The target is bacterioferritin from Streptomycetaceae.

Target sequence: MADFLTDVQTLRDKARDDIMKGPVTASYGTDVDKVIELLNTALATELVCVLRYRQHHFAAKGLDAEPVAEEFLVHSGEEQEHADKLCARITQLGGTPEMDPAKVAGRAHSEYVTAEDLTEMIRENLVAERIAIESYTEMINWVGTADPTTRRVLEEILAKEEEHADDLLSFLE

Starting binder sequence: SLFERVRKERNLNNISQLFAQYKAYRDLGMSEEENAAYREAAEESLAYLRENADPDDSYAQFMIERLEDLLA

A model of the two together, with the target as the first chain:
């Protein structure tokens, strides 16, 4: 009986210490700091994509450029929505979103580029989408089943990036 | 440059960026020179991780496996 009562008190003390970790419980299946690092890499990639698509939207010109320029703006807005989802998850896990513009380009997996030619803009954005697809796929594979909530966020974004790549390919056909 | 960053700062983000870019560009076709540069950087990254990665760092061990598969 004395050992049982001591075990109960020990469990209560551990539970109190753990409440400051919020949703990161003892069952959390991986290194939360590594997950936060991956999410900040994804965030940087999304922020670069927001700016690349927005610059291309305003820089696009030529005959029949308007439908493509509008698609770039739609894609830019959707990349911002992805960035917001990643920020929210980082914060939930106890991390801080890295949004310092001096660090974003070096951390991102895809690149910011400019182009004067509409076709080259489409090609550069398609390259960037394919890099993002590979990056998200590897993150999802590593997370596996260890963090189902993060996996779900990454899968939702990956599906959208594949849709973006398909849209861009349509313009080249 | 990515190659300079990977060599100067051998961290997992720079290495994973190298991996994602190499995979994406290889699908689109690469010159022999481009492929040699990416392959050399990937081989150097793999050798570094094999020598230095903590066996308990699951992401580092994952990247070792992914680089081995990429370079096979």
């Amino acid at each position: 009986m004395a050992d049982f009562l001591t075990d109960v008190q020990t469990l209560r003390d551990k539970a109190r210490d753990d409440i400051m970790k919020g949703p990161v419980t003892a069952s959390y299946g991986t290194d939360v700091d590594k997950v936060i690092e991956l999410l900040n890499t994804a965030l940087a990639t999304e922020l670069v994509c927001v700016l690349r698509y927005r610059q291309h939207h305003f820089a696009a010109k030529g005959l029949d450029a308007e439908p493509v320029a509008e698609e770039f703006l739609v894609h830019s807005g959707e990349e911002q929505e992805h960035a917001d989802k990643l920020c929210a998850r980082i914060t939930q896990l106890g991390g801080t979103p890295e949004m310092d513009p001096a660090k974003v380009a070096g951390r991102a997996h895809s690149e910011y580029v400019t182009a004067e030619d509409l076709t080259e803009m489409i090609r550069e954005n398609l390259v960037a989408e394919r890099i993002a697809i590979e990056s998200y796929t590897e993150m999802i594979n590593w997370v596996g089943t260890a963090d189902p909530t993060t996996r779900r966020v990454l899968e939702e974004i990956l599906a959208k990036e594949e849709e973006h790549a398909d849209d861009l390919l349509s313009f080249l056909e | 440059s990515l190659f300079e960053r990977v060599r100067k700062e051998r961290n997992l983000n720079n290495i994973s960026q190298l991996f994602a870019q190499y995979k994406a560009y290889r699908d689109l076709g690469m010159s022999e020179e481009e492929n040699a540069a990416y392959r050399e950087a990937a081989e150097e990254s793999l050798a570094y991780l094999r020598e230095n990665a903590d066996p308990d760092d699951s992401y580092a061990q994952f990247m070792i496996e992914r680089l081995e598969d990429l370079l096979a």

All structures and outcomes described here are computed predictions, plausible but untested by experiment.

## Trial 1

What happens with the binder changes L12->A, Q17->K, Y59->F and R66->H? L12 grazes target K34, Q17 hydrogen-bonds to target A108 and H109, Y59 rests on target L38 and W142, and R66 forms a salt bridge with target E138.

Prediction: The modelled interaction gets much weaker. Binder K17 and F59 keep similar partners, but A12 and H66 make no lasting contact. The lost salt bridge may contribute, though no change is tested alone.

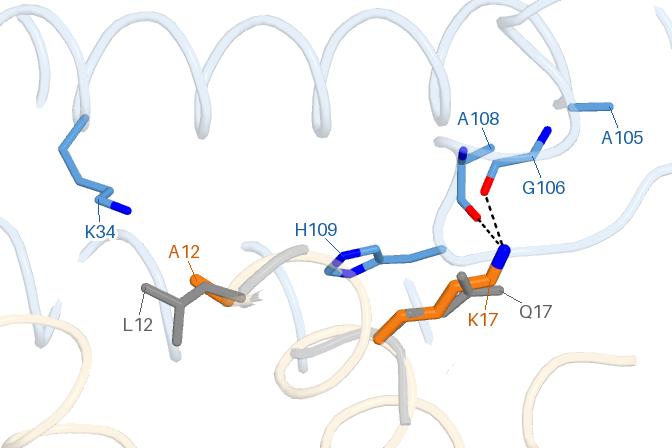
Q17->K and L12->A near target K34, A108 and H109, with old side chains gray, new ones orange and target residues blue. In every panel, a dashed line is a polar contact in that particular model; only those that persist from model to model count as bonds in the text.

## Trial 2

How does the starting binder respond to S16->Q, A24->F, D57->S and F62->Y? S16 hydrogen-bonds to target H109, A24 touches target R130 and I131, D57 pairs with target K34, and F62 lies against target E138, N141 and W142.

Prediction: Predicted binding is much weaker, and the binder has no reliable placement. A phenylalanine ring may be too large for the alanine's space, but the cause is unresolved.

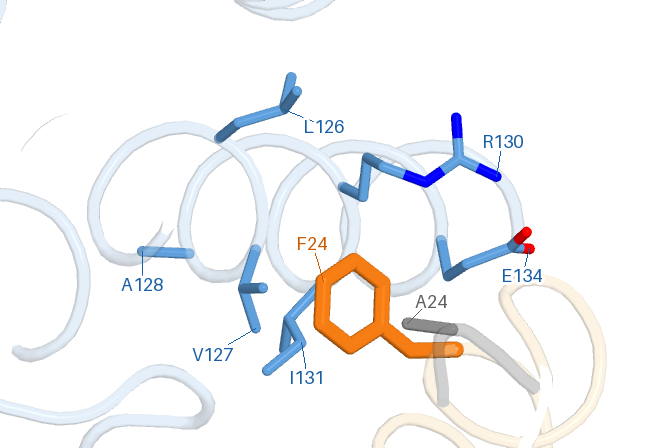
A24->F, overlaid on the earlier pose, near target R130 and I131.

## Trial 3

What do L12->F, Q17->F, Y59->R and F62->I do together? Binder L12 and Q17 sit by target K34 and H109 respectively, while binder Y59 and F62 both touch target W142.

Prediction: They are predicted to diminish binding sharply. No convincing complex emerges, perhaps because target W142 loses both aromatic partners.

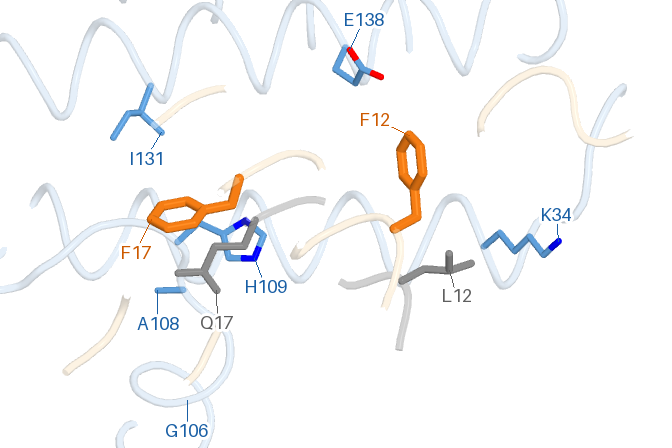
Q17->F and L12->F near target K34, A108 and H109.

## Trial 4

What is the effect of A20->V alone? This small side chain on the binder's second helix touches target S135.

Prediction: The variant is predicted to bind more tightly and becomes the best design so far. V20 reaches target H109 and E134 as well as S135, and binder K23 gains a salt bridge with target E138. Valine's two extra methyl groups probably fill spare room, outweighing two packing contacts lost elsewhere.

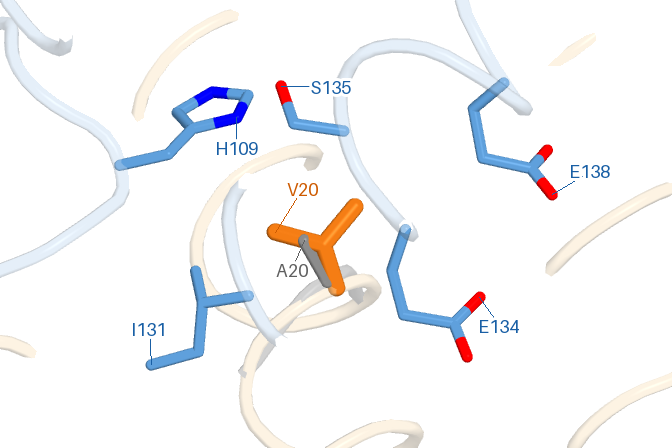
A20->V among target H109, E134 and S135.

## Trial 5

What follows from S16->E, Q17->F, V20->A and F62->K? Binder S16, Q17 and V20 all contact target H109, and binder F62 leans on target N141 and W142.

Prediction: Modelled binding is much weaker, with no dependable pose to inspect. Undoing the valine gain probably hurts, and the new charges may be costly to bury.

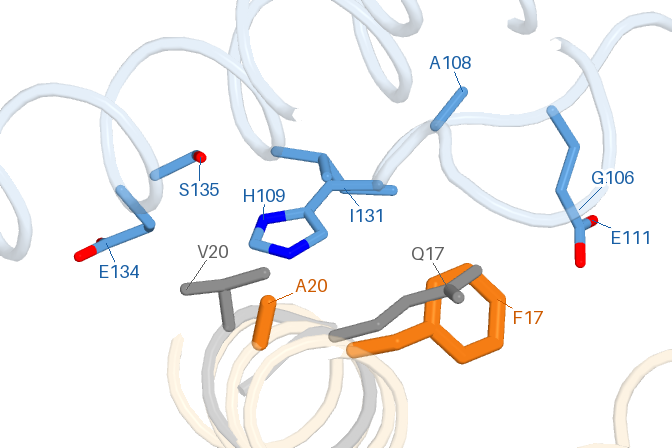
Q17->F and V20->A, overlaid on the earlier pose, near target H109 and S135.

## Trial 6

What does F62->L do by itself? The ring, on the binder's fourth helix, lies against target N141 and W142.

Prediction: This single change is predicted to diminish binding greatly. L62 keeps target W142 but loses N141, and binder Y59 loses target L38. Being hydrophobic seems insufficient here: a broad, flat ring probably covers the patch better and supports its neighbor.

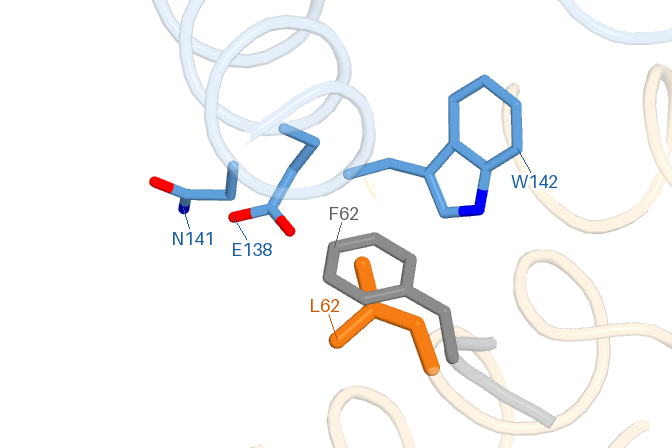
F62->L beside target N141 and W142.

## Trial 7

How do Q17->M and V20->I fare? Binder Q17 hydrogen-bonds to the target backbone at A108 and H109, while binder V20 touches target H109, E134 and S135.

Prediction: The pair makes predicted binding much weaker. M17 still touches target H109 but forms no hydrogen bonds, and I20 trades target H109 for I131 and E138. Lost bonding, crowding by the larger isoleucine, or both could be responsible.

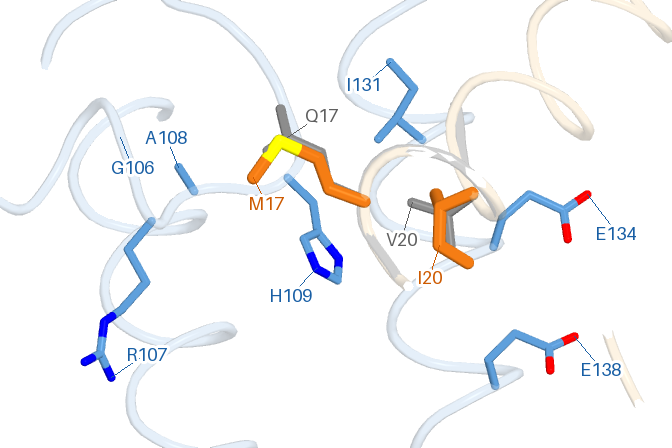
V20->I and Q17->M near target H109, I131 and E138.

## Trial 8

What comes of Q21->R, L28->Y, D57->E and F62->L? Binder Q21 contacts target H109 and I131, L28 touches target R130, D57 pairs with target K34, and F62 covers target N141 and W142.

Prediction: The variant is predicted to bind much more weakly, and its position is uncertain. F62->L is a likely contributor, given its effect alone.

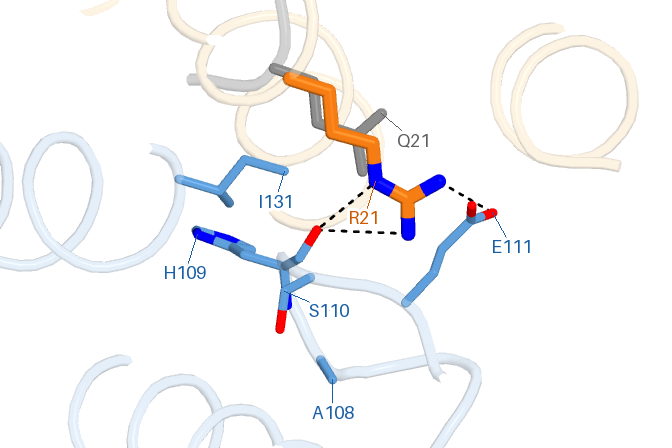
Q21->R near target H109 and I131.

## Trial 9

What if the binder takes N13->T, K23->E, D27->T and D57->G? N13 hydrogen-bonds to target T41, R107 and H109. The others form salt bridges: K23 with target E134 and E138, D27 with target R130, and D57 with target K34.

Prediction: The modelled interaction gets far weaker, without a settled arrangement. Removing two complementary charges and reversing a third plausibly spoils the electrostatic match.

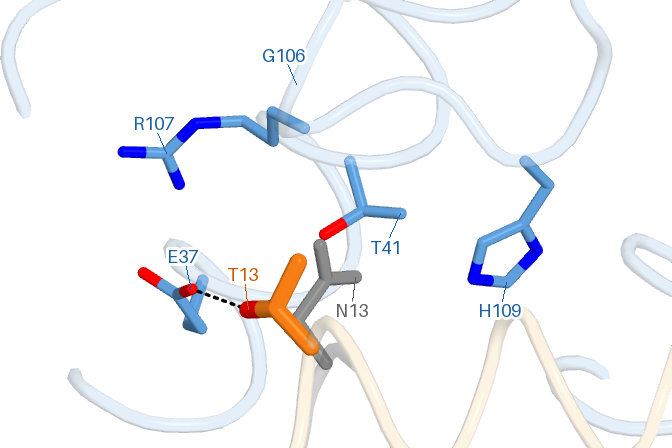
N13->T near target T41, R107 and H109.

## Trial 10

How does K23->R affect the complex? The binder's lysine bridges target E134 and E138.

Prediction: Predicted binding is essentially unchanged, so lysine stays. Arginine makes the same salt bridges, suggesting that positive charge matters more here than the exact shape carrying it.

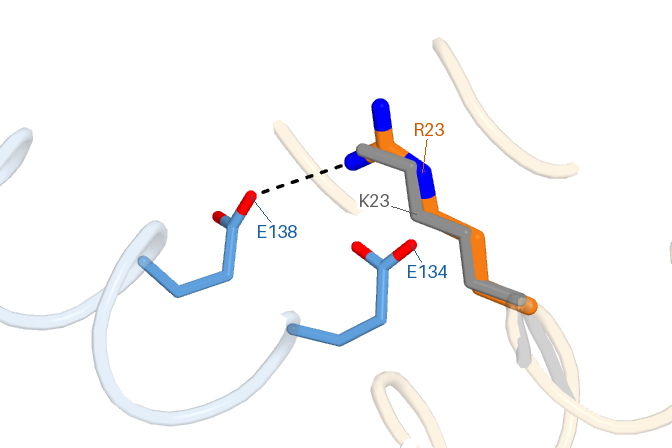
K23->R beside target E134 and E138.

## Trial 11

What happens with Q17->Y and L28->M? Binder Q17 bonds to the target loop at A108 and H109, and binder L28 rests on target R130.

Prediction: Together they are predicted to boost binding, and both join V20 in the best design so far. Y17 lies against target H109 and hydrogen-bonds to the backbone of target S110, while M28 touches target V127 as well as R130. Binder Q21 loses its contacts. The gain could come from tyrosine's combination of ring and hydroxyl, methionine's flexible reach, or both.

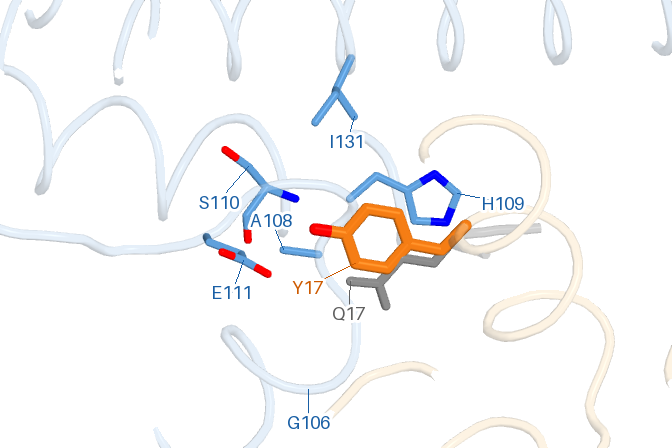
Q17->Y beside target H109, S110 and E111.

## Trial 12

What do R5->S, F19->K, K23->N and Y59->I bring? Binder R5 bonds to the backbone of target G106, F19 touches target E138, K23 bridges target E134 and E138, and Y59 meets target L38 and W142.

Prediction: Expected binding is far weaker, and no trustworthy pose remains. Giving up aromatic packing and the salt bridges at position 23 may remove too many supports at once.

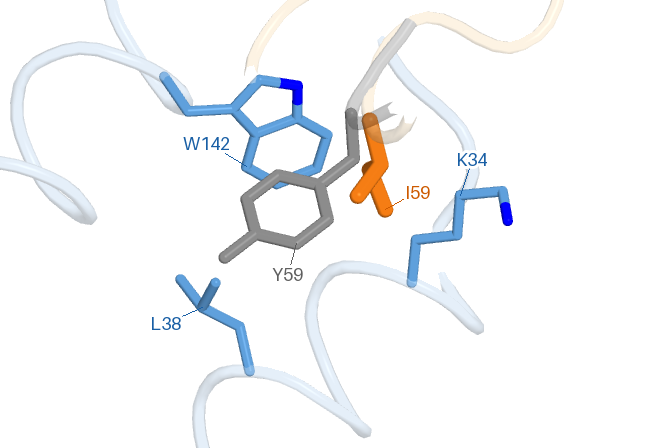
Y59->I, overlaid on the earlier pose, near target K34, L38 and W142.

## Trial 13

How does the binder respond to L2->I, F3->L, R10->P and F19->L? Of these, only F19 steadily touches the target, at E138.

Prediction: The modelled interaction gets stronger, and all four enter the best design so far. L19 keeps the contact with target E138, and the other three still make no lasting contact. Binder Y17 gains a hydrogen bond to target E111, and binder R66 now presses against target E138. The changed residues' own contacts do not explain the gain, which may be indirect.

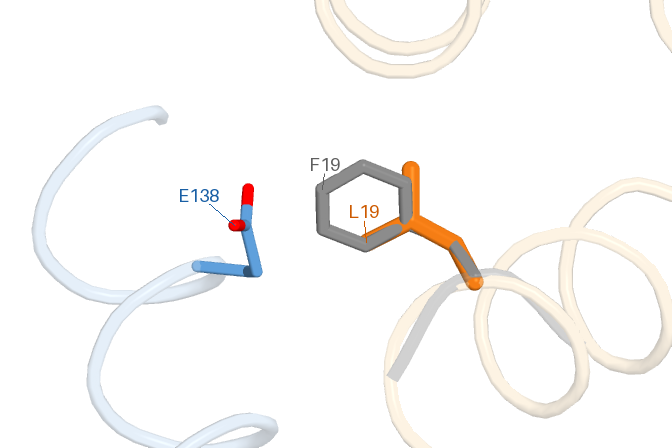
F19->L beside target E138.

## Trial 14

What results from K23->E, D27->P, M28->F and F62->L? Binder K23 pairs with target E134 and E138, and D27 with target R130. M28 touches target V127 and R130, and F62 touches target N141 and W142.

Prediction: This design is predicted to bind far more weakly. The salt bridges at both positions vanish, F28 loses target V127, and L62 loses target N141. Binder E23 probably repels the target's glutamates, and proline may distort the helix.

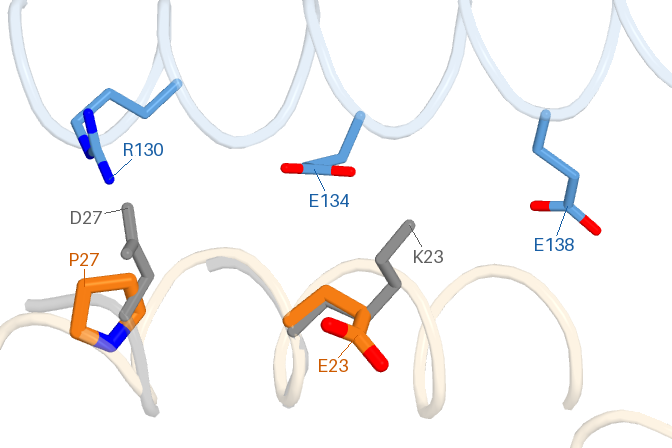
K23->E and D27->P near target R130, E134 and E138.

## Trial 15

What about N13->G, Y17->R, Y25->M and F62->K? Binder N13 and Y17 hydrogen-bond along the target loop around H109, Y25 touches target V127 and I131, and F62 covers target N141 and W142.

Prediction: The set is predicted to diminish binding severely. G13 loses contact, R17 moves its hydrogen bonds to target G106 and A108, M25 loses target I131, and K62 loses target N141. The cost is plausibly spread over several sites.

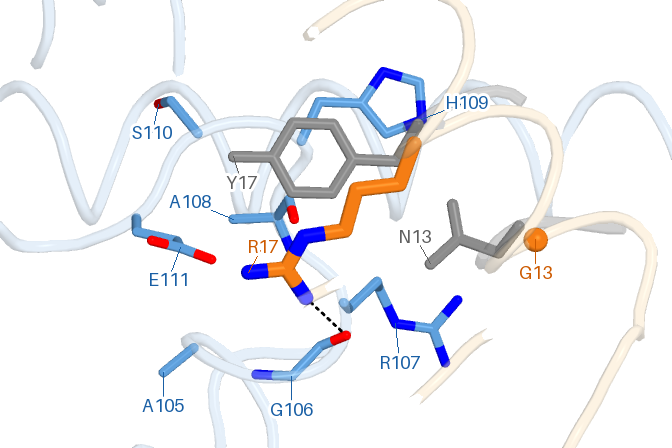
Y17->R and N13->G near target G106, A108 and H109.

## Trial 16

How do R5->K, N13->Y, S16->N and Y59->L play out? Binder R5 bonds to target G106, N13 to target T41, R107 and H109, and S16 to target H109. Y59 spans target K34, L38 and W142.

Prediction: Computed binding is much weaker. K5 keeps its bond, but Y13 exchanges hydrogen bonds for packing against target E37 and L38. N16 only grazes the target, and L59 retains just target W142. Binder Y17 also loses its hydrogen bonds, so a looser hold on the loop is a likely factor.

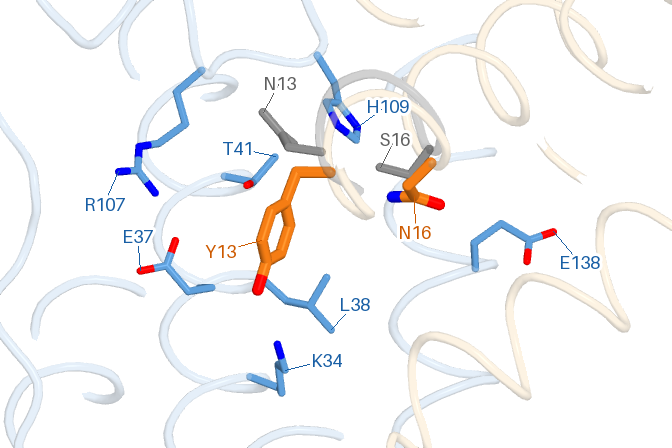
N13->Y and S16->N near target E37, L38, T41 and H109.

## Trial 17

What does Y17->D do alone? The binder's tyrosine rests on target H109 and hydrogen-bonds to target S110 and E111.

Prediction: Predicted binding is weaker, so tyrosine stays. D17 still touches target H109 but loses both hydrogen bonds. Aspartate is probably too short to make them, and its charge may be unwelcome near target E111.

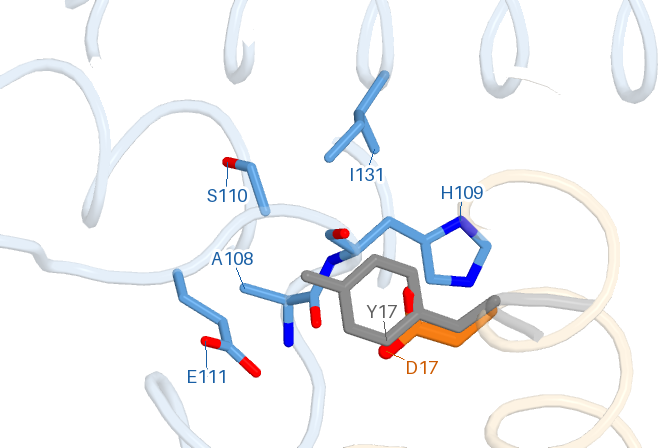
Y17->D beside target H109, S110 and E111.

## The final design

The best design overall comes from trial 13 and is predicted to bind much more tightly than the start. It carries L2->I, F3->L, R10->P, Q17->Y, F19->L, A20->V and L28->M.

Final binder sequence: SILERVRKEPNLNNISYLLVQYKAYRDMGMSEEENAAYREAAEESLAYLRENADPDDSYAQFMIERLEDLLA

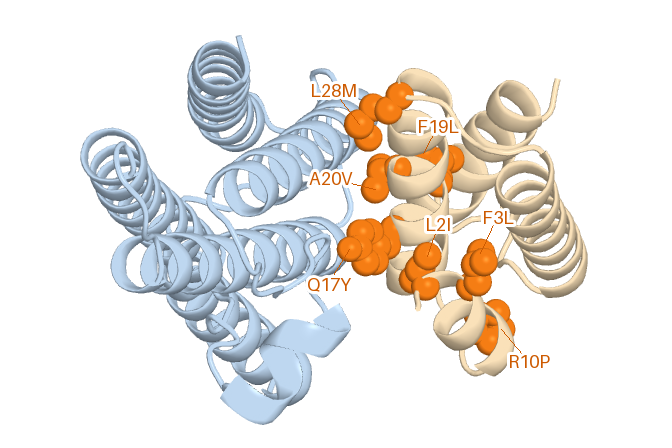
The final complex, with the target pale blue, the binder pale orange and side chains that differ from the start as orange spheres.

## What the target wants

The clearest evidence comes from single changes. The predictions favor valine over alanine at binder position 20, against target E134 and S135, and phenylalanine over leucine at 62, against target N141 and W142. They prefer tyrosine to aspartate at 17, along the target's H109 loop, and accept lysine or arginine at 23, facing target E134 and E138.

Grouped changes give less certain support for keeping the binder's small hydrogen-bonding N13 and S16, aromatic Y25 and Y59, and flexible, nonpolar M28. The same holds for binder D27, D57 and R66, which complement target R130, K34 and E138 respectively.

The predictions argue against replacing the ring at binder position 62 with leucine. More tentatively, they discourage bulky side chains at 13 and 24, a negative charge at 23, and proline within the second helix.